# Minibinder design against a SAM-dependent methyltransferase

The target is a SAM-dependent methyltransferase from Alphaproteobacteria, possibly one domain of a larger protein. Its binding site comprised an exposed β-strand and the neighbouring helices and loops.

Target sequence: MLFDINRVKENKIRSRETRSRHFLLKRVFSDLENRILELTVPWEYGLIEGCRKNDLEELSKDDRIIIAEFKHVPAENKRVDLYANLMQMHWSNDPYSDFSEKVKLIKPKGQFFCCLFGAETLNELRDSFFKAEMELFGVTSPRISPLPEIRDVGNLAAKVGLNNSVVDRDIIKVGYKSIEDLFSDLKKMGETNAIIGRRKGLTTKKLIHKVEKFYFKNHSDRKLGENVTSIRATFEVIFLYGTK

Starting minibinder, 73 residues: MTRSEFDRLPADAAEVRYLLRRFGSVPAGNFVQEDDDVTSERHFYQVNGNPPLPTEEQVRAALAEFRAARRRR

Predicted complex (target, then binder):
Amino acid sequence: MLFDINRVKENKIRSRETRSRHFLLKRVFSDLENRILELTVPWEYGLIEGCRKNDLEELSKDDRIIIAEFKHVPAENKRVDLYANLMQMHWSNDPYSDFSEKVKLIKPKGQFFCCLFGAETLNELRDSFFKAEMELFGVTSPRISPLPEIRDVGNLAAKVGLNNSVVDRDIIKVGYKSIEDLFSDLKKMGETNAIIGRRKGLTTKKLIHKVEKFYFKNHSDRKLGENVTSIRATFEVIFLYGTK
Amino acid sequence: MTRSEFDRLPADAAEVRYLLRRFGSVPAGNFVQEDDDVTSERHFYQVNGNPPLPTEEQVRAALAEFRAARRRR
Repeated sequence: MLFDINRVKENKIRSRETRSRHFLLKRVFSDLENRILELTVPWEYGLIEGCRKNDLEELSKDDRIIIAEFKHVPAENKRVDLYANLMQMHWSNDPYSDFSEKVKLIKPKGQFFCCLFGAETLNELRDSFFKAEMELFGVTSPRISPLPEIRDVGNLAAKVGLNNSVVDRDIIKVGYKSIEDLFSDLKKMGETNAIIGRRKGLTTKKLIHKVEKFYFKNHSDRKLGENVTSIRATFEVIFLYGTK
Repeated sequence: MTRSEFDRLPADAAEVRYLLRRFGSVPAGNFVQEDDDVTSERHFYQVNGNPPLPTEEQVRAALAEFRAARRRR
């Protein structure tokens, strides 16, 4: 078991208000909503998991759709012809089982949408921790969640029985003035590390200082003129579509 | 349809996504957007098989259909 699911849920509950207002998540929620609104194939009954009702401006007004922040357990034998999952599946300990469970909710020819963070997410922070830990300790430990690669998401869709599946991604790079600002932003999104078996000791000031040193060395934007330097953090949002 | 031919059709990201879903493949380039501290780059992929690229006639017809549907909303 890779992730502590209770911790994942706690992080999202703690951050509910800041998460709903966060520019990145607002962008992702709006993007998925638009993908549903752009559909030309009719649908009658939908389920959206992974956001609050008011996170979706237009679909929150649609009586055909149930919106659930976490998991919705439908009435026995009730299936949907539209299903969407927002920003939950990258925390899965068994992606095949989790995707299969959701596909079972869908009527034949029903439509499946999913968005999740992919493997490029926080590659700069992961790289910086790796280098700092190797220099200080000669070993490393997991600090950044292992996230799925876009190719693996597409292959999984085929394995769970989705037809005509396609993926696309939005690579979003955000500038921060410090690693502390980045950590604060991850907390606001409710996307802090929930890896089981992560290093239990305190992260020392010495380690964080070294991480920031490597981060600024390798992943920063320098401008002419001093004190105008930011570090980049990459967020890869993978969008999956398929039909049953 | 070639990438060069497709570049001459002004299609937005939503339209490219529709074409990808409709045909399973599309000869679209990446979309790049830049704003102060945030950049966005969109990439479109097909992972099930290698269906042939749609013809220009197919693309134009699909775009017209999609644009008409968007205007009716």

The binder's second strand paired with the target's strand between Val167 and Gly175. A script chose mutations in the binder, and each candidate was built on and compared with the best design so far. All structures and effects came from computational prediction, and none was measured.

## The binder's strands

The first candidate carried Q33R, in strand 1, where glutamine only grazed the target's Arg27. On a quick pass, the mutation was predicted to hurt binding, and it was dropped. The variant had no reliable pose, possibly because it brought another positive charge toward Arg27.

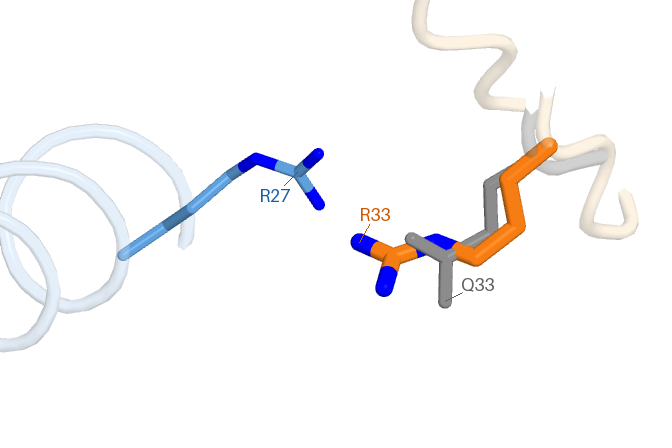
Q33R near the target's Arg27, with the old side chain gray, the new one orange and target residues blue. Each close-up shows one of several predicted models, with close polar atoms joined by dashes; the description keeps to bonds found in a majority of the models.

V38M replaced a strand 2 valine that rested against the target's Phe23. Recognition of the target was predicted to continue about unaltered, so valine stayed. Methionine also reached the target's Ile172, but that extra nonpolar contact was apparently not enough to matter.

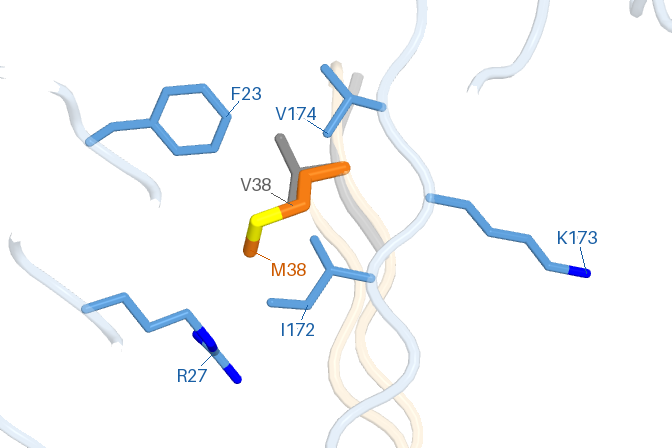
V38M with the target's Phe23, Arg27, Ile172 and Val174.

H43E changed a strand 2 histidine that paired its backbone with the target's Arg169, made a further hydrogen bond to it and lay against it. The complex was predicted to be far looser, and the candidate was discarded. No dependable pose emerged. Although glutamate could in principle attract arginine, the fit of the histidine ring may have mattered more.

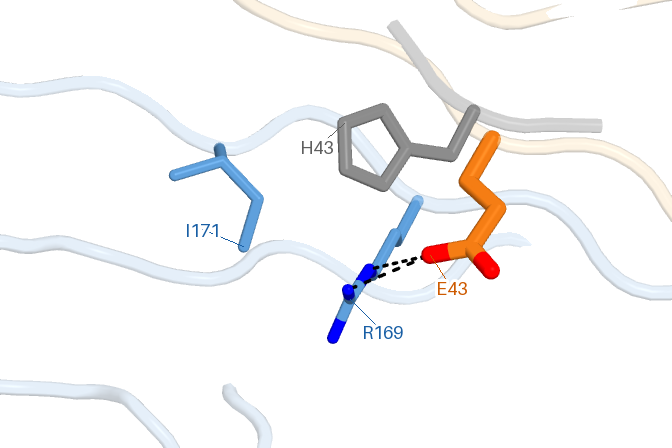
H43E with the target's Arg169 and Ile171.

The next candidate combined V38M with R42K. Val38 touched the target's Phe23, while Arg42, further along strand 2, formed salt bridges with the target's Asp31 and Asp170 but sat near the positive Arg27 and Arg35. The pair seemed to help predicted binding, and both mutations were carried forward. Met38 now reached Phe23, Ile172 and Val174. Lys42 kept the salt bridges and no longer lay close to Arg35. Since V38M alone had been neutral, the gain probably came from reduced repulsion at position 42, perhaps in concert with the methionine.

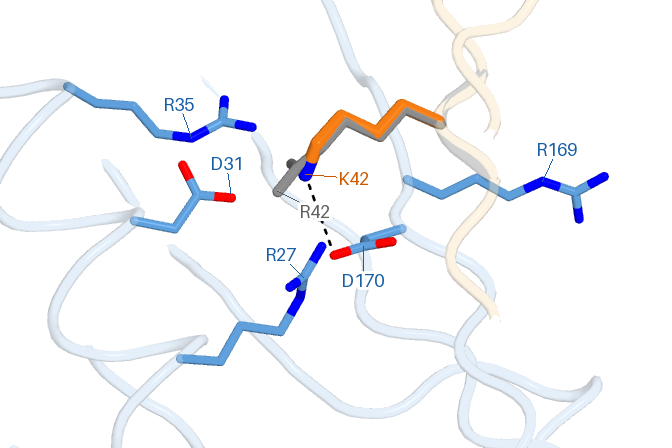
R42K among the target's Arg27, Asp31, Arg35 and Asp170.

M38F then replaced the methionine lying on the target's Phe23, Ile172 and Val174. Recognition was expected to improve, and this became the best design so far. Phenylalanine kept those partners and added the target's Arg27, while the binder's Lys42 traded its salt bridge with Asp170 for simple packing. A broad, rigid ring probably filled this largely nonpolar patch better than valine or methionine.

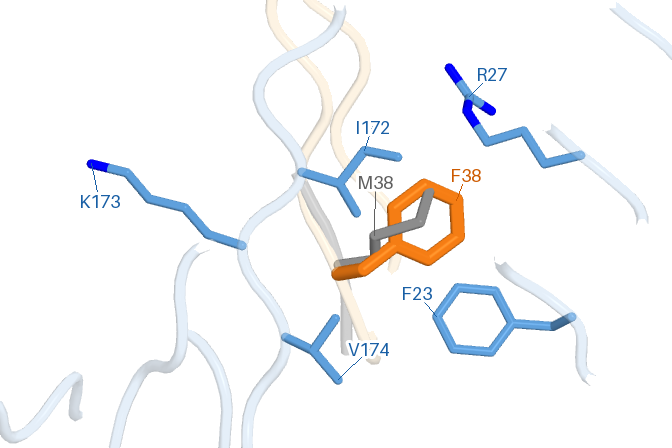
M38F with the target's Phe23, Arg27, Ile172 and Val174.

## The loop after strand 2 and the periphery

V47Q altered the loop following strand 2, where valine touched the target's Gly154, Ser165, Val166 and Val167. The modelled complex was likely tighter, and the mutation was kept. Glutamine lay against the target's Asn164 and Val166 instead. A longer side chain with a polar tip may have suited this end of the site, where the target's strand gave way to a polar loop.

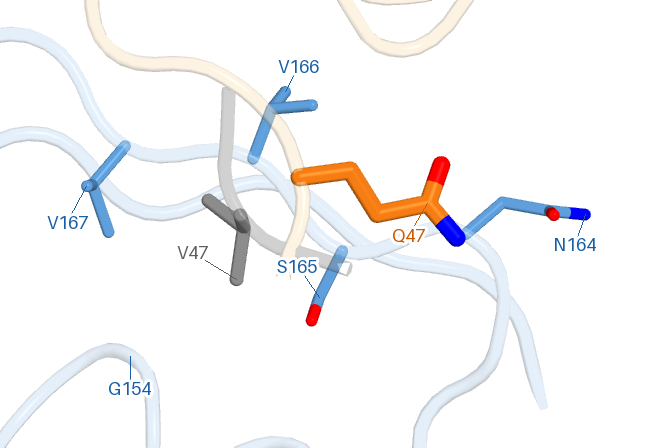
V47Q with the target's Gly154, Asn164, Ser165, Val166 and Val167.

E34V and F38M were tried together. Glu34, in strand 1, had no lasting target contact, whereas Phe38 covered the target's Phe23, Arg27, Ile172 and Val174. A quick pass predicted great harm to binding, and neither was retained. Val34 also stayed clear of the target, and Met38 kept the ring's partners, but a hydrogen bond that the binder's Gln33 had by then formed with Arg27 disappeared. Methionine had already fared worse than phenylalanine, though either mutation could have contributed here.

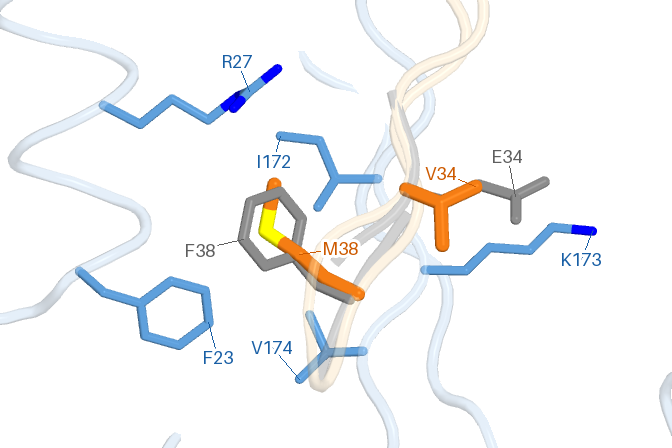
F38M, from the candidate with E34V, beside the target's Phe23, Arg27, Ile172 and Val174.

E34V was next made alone, again replacing a glutamate without a steady partner. Recognition was predicted to deteriorate sharply, so Glu34 stayed. Valine made no lasting contact either, and the binder's Lys42 merely switched from packing on the target's Asp170 to a salt bridge with it. The contacts did not explain so large a loss.

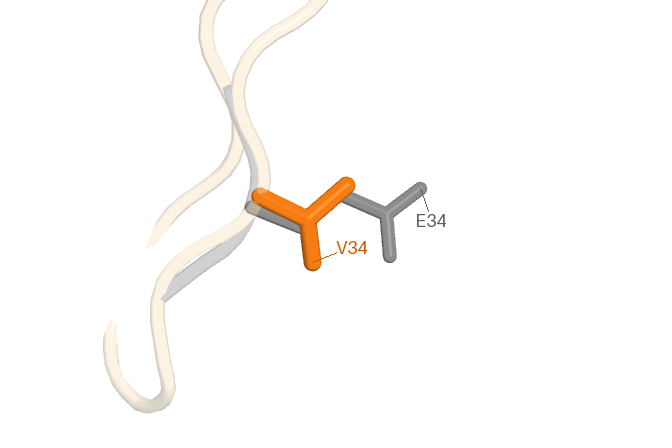
E34V, with no target residue near enough to be drawn.

S4R changed a helix 1 serine that had no regular contact with the target. The predicted complex was likely no different in strength, and the mutation was set aside. Arginine found no partner either, consistent with a position outside the interface.

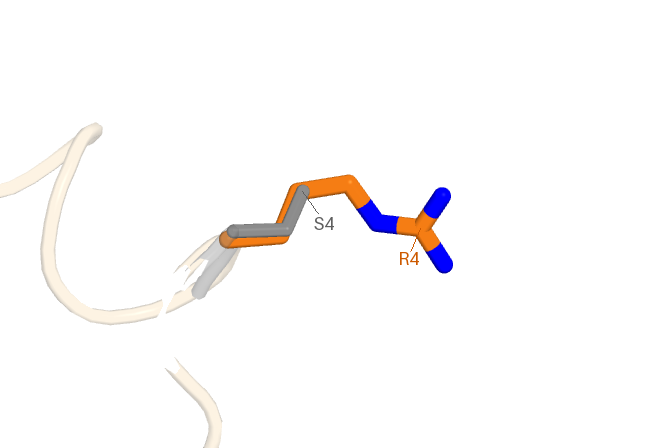
S4R, with no target residue within drawing range.

## The helices and the central strand

R17Y replaced a helix 2 arginine that formed salt bridges with the target's Asp31 and Glu38 and leaned on Arg35 despite their like charges. The mutation seemed to hurt predicted binding badly and was rejected. The variant could not be placed with confidence. Tyrosine, being uncharged, presumably could not replace the attraction to the acidic residues.

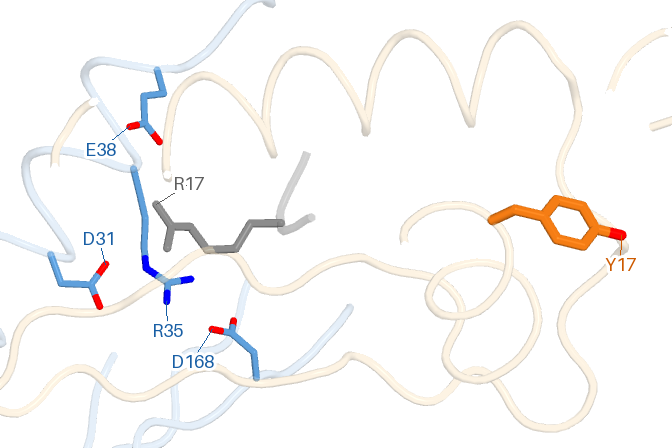
R17Y overlaid on the earlier design's pose, with the target's Asp31, Arg35 and Glu38.

Another candidate joined S4R, Q33Y and F38M. Ser4 had no steady partner, Gln33 hydrogen-bonded to the target's Arg27, and Phe38 occupied the patch around the target's Phe23. Recognition was expected to deteriorate greatly, and the set was dropped. No trustworthy pose remained. The earlier neutrality of S4R cast suspicion on the other mutations without separating them.

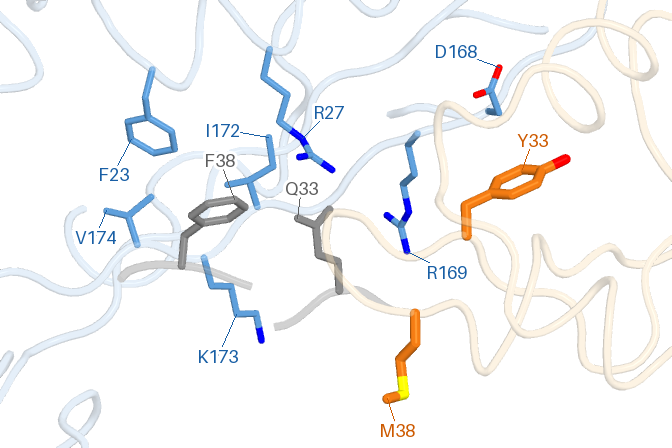
F38M and Q33Y overlaid on the earlier design's pose, with the target's Phe23, Arg27, Ile172 and Val174.

Q33Y alone removed the glutamine that hydrogen-bonded to the target's Arg27. The modelled complex was likely much looser, so Gln33 was kept. The pose was again uncertain, and this mutation could by itself have accounted for the previous result. With both arginine and tyrosine disfavored, the position appeared to prefer a modestly sized, neutral hydrogen-bond acceptor.

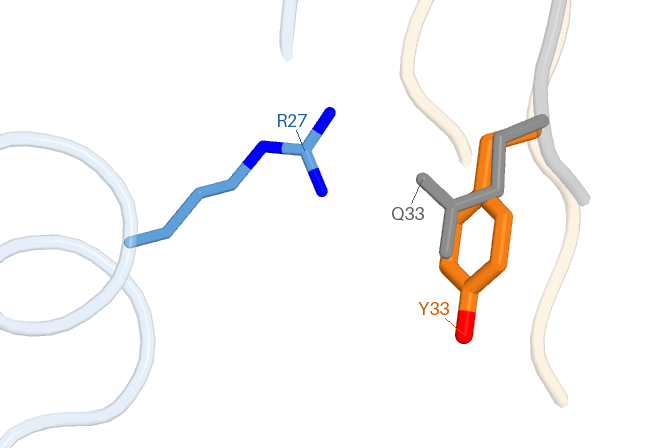
Q33Y beside the target's Arg27.

H43E was revisited on the updated binder, where histidine still hydrogen-bonded to and lay against the target's Arg169. The prediction was again a severe loss of binding, and histidine stayed. Once more there was no settled pose, suggesting that gains elsewhere had not relieved the dependence on this residue.

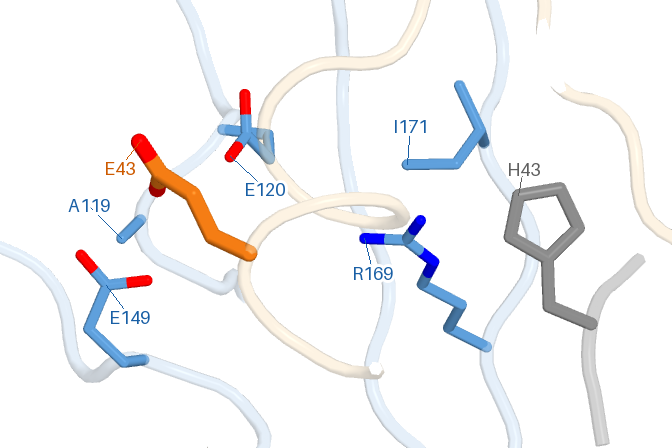
H43E overlaid on the earlier design's pose, with the target's Glu120, Glu149, Arg169 and Ile171.

G24Q came with F66E. Gly24, in a loop, only brushed the target's Val166, and Phe66, in helix 3, rested on the target's Glu38. Recognition was predicted to fall steeply, and both were discarded. The variant lacked a credible pose. Glu66 may have repelled Glu38, or the loop may have needed glycine's flexibility, but neither mutation was tested alone.

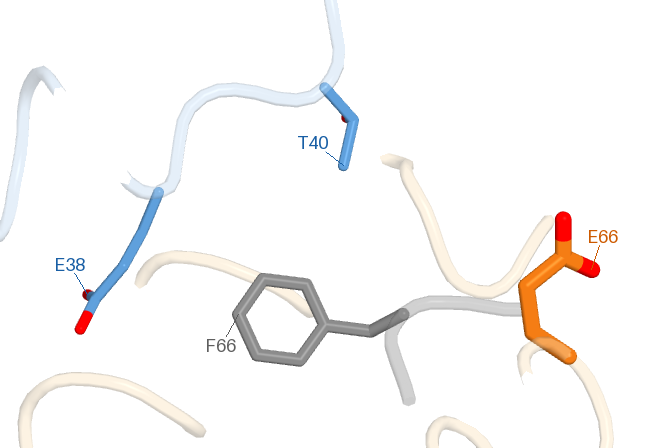
F66E overlaid on the earlier design's pose, with the target's Glu38 and Thr40.

F38R exchanged the ring lying on the target's Phe23, Arg27, Ile172 and Val174 for a charged side chain. The complex was expected to be far looser, and Phe38 remained. Of those partners, arginine kept only Phe23. Its charge was probably ill suited to a nonpolar patch bordered by Arg27.

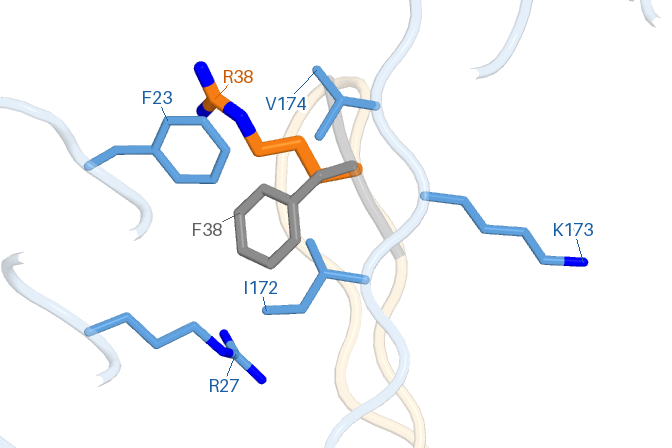
F38R with the target's Phe23, Arg27, Ile172 and Val174.

## The rim and the strand pairing

S4R, E15D and E34V were combined, in helix 1, helix 2 and strand 1 respectively. None of the original residues touched the target consistently. On a quick pass, the set was predicted to help binding, and all three were carried forward. The new residues made no steady contacts either, leaving the gain unexplained. S4R alone had been neutral, E34V alone strongly unfavorable and E15D untested, so no single mutation could take the credit.

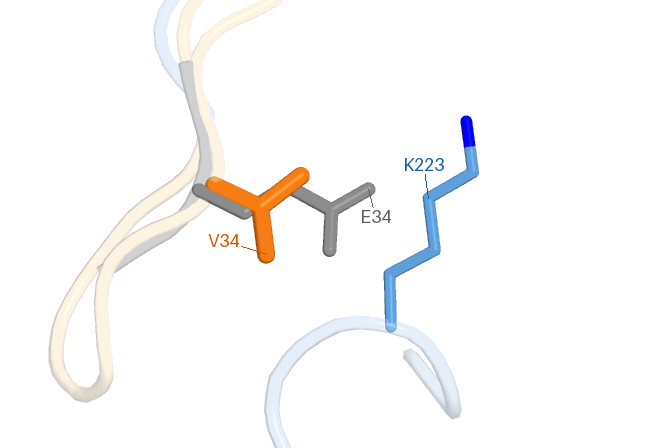
E34V near the target's Lys223.

F44Y added a hydroxyl to the strand 2 ring that rested on the target's Asp168. Recognition was predicted to deteriorate, and phenylalanine was retained. Tyrosine still touched Asp168. Elsewhere, the binder's Lys42 gained salt bridges and its Asn48 a hydrogen bond, but Gln47 lost contact with the target's Val166 and Arg73 lost a hydrogen bond to the target's Leu39 backbone. The hydroxyl may have shifted the fit, though these mixed changes gave no clear cause.

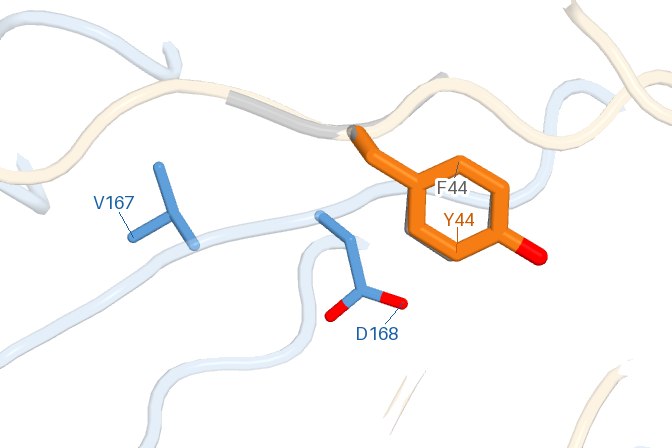
F44Y with the target's Val167 and Asp168.

A11L, L20A and F38S formed another candidate. Ala11, in a loop, had no lasting contact, Leu20 in helix 2 lay on the target's Val166, and Phe38 filled the patch around the target's Phe23. The modelled complex was likely far looser, and the set was rejected. No convincing pose was found. Shrinking both Leu20 and Phe38 plausibly removed important nonpolar packing, although the individual effects were not separated.

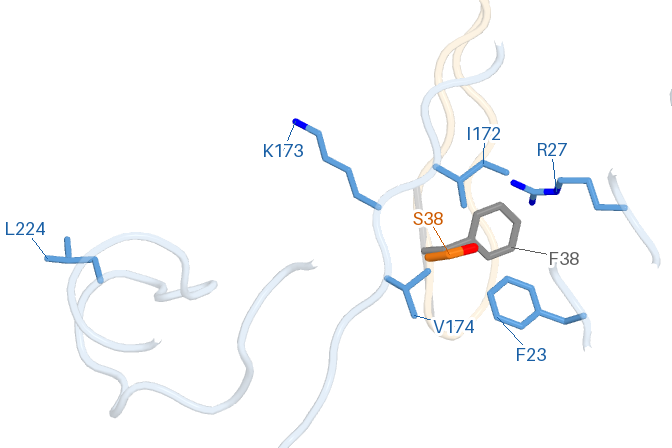
F38S with the target's Phe23, Arg27, Ile172 and Val174.

## The whole interface

The best design overall carried S4R, E15D, E34V, V38F, R42K and V47Q. It was predicted to bind far better than the starting design, with a confidently modelled interface.

Final sequence: MTRREFDRLPADAADVRYLLRRFGSVPAGNFVQVDDDFTSEKHFYQQNGNPPLPTEEQVRAALAEFRAARRRR

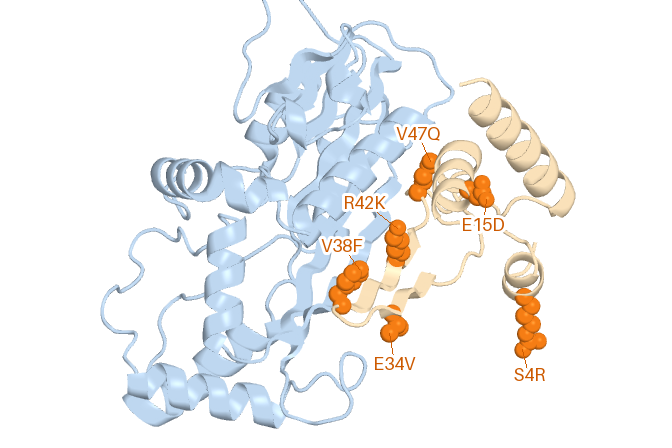
The final complex, with the target pale blue, the binder pale orange and side chains that differ from the start as orange spheres.

The predictions favored a binder whose strand 2 paired with the target's backbone through Thr39, Glu41, His43 and Tyr45. Along that strand, they preferred phenylalanine at 38 for the target's Phe23, Ile172 and Val174, lysine at 42 near the target's Asp170, histidine at 43 against the target's Arg169, and phenylalanine over tyrosine at 44. Around it, they favored glutamine at 33 for the target's Arg27, arginine at 17 for the target's Glu38, and glutamine at 47, which in the final model hydrogen-bonded to the target's Asn164 backbone. The binder's Leu20 and Phe66 supplied further packing, though neither was tested alone.

The predictions argued against positive charge at 33 or 38, tyrosine at 17 or 33, and glutamate at 43. They also called for caution away from the contacts, since valine at 34 was strongly disfavored alone yet belonged to a favored combination.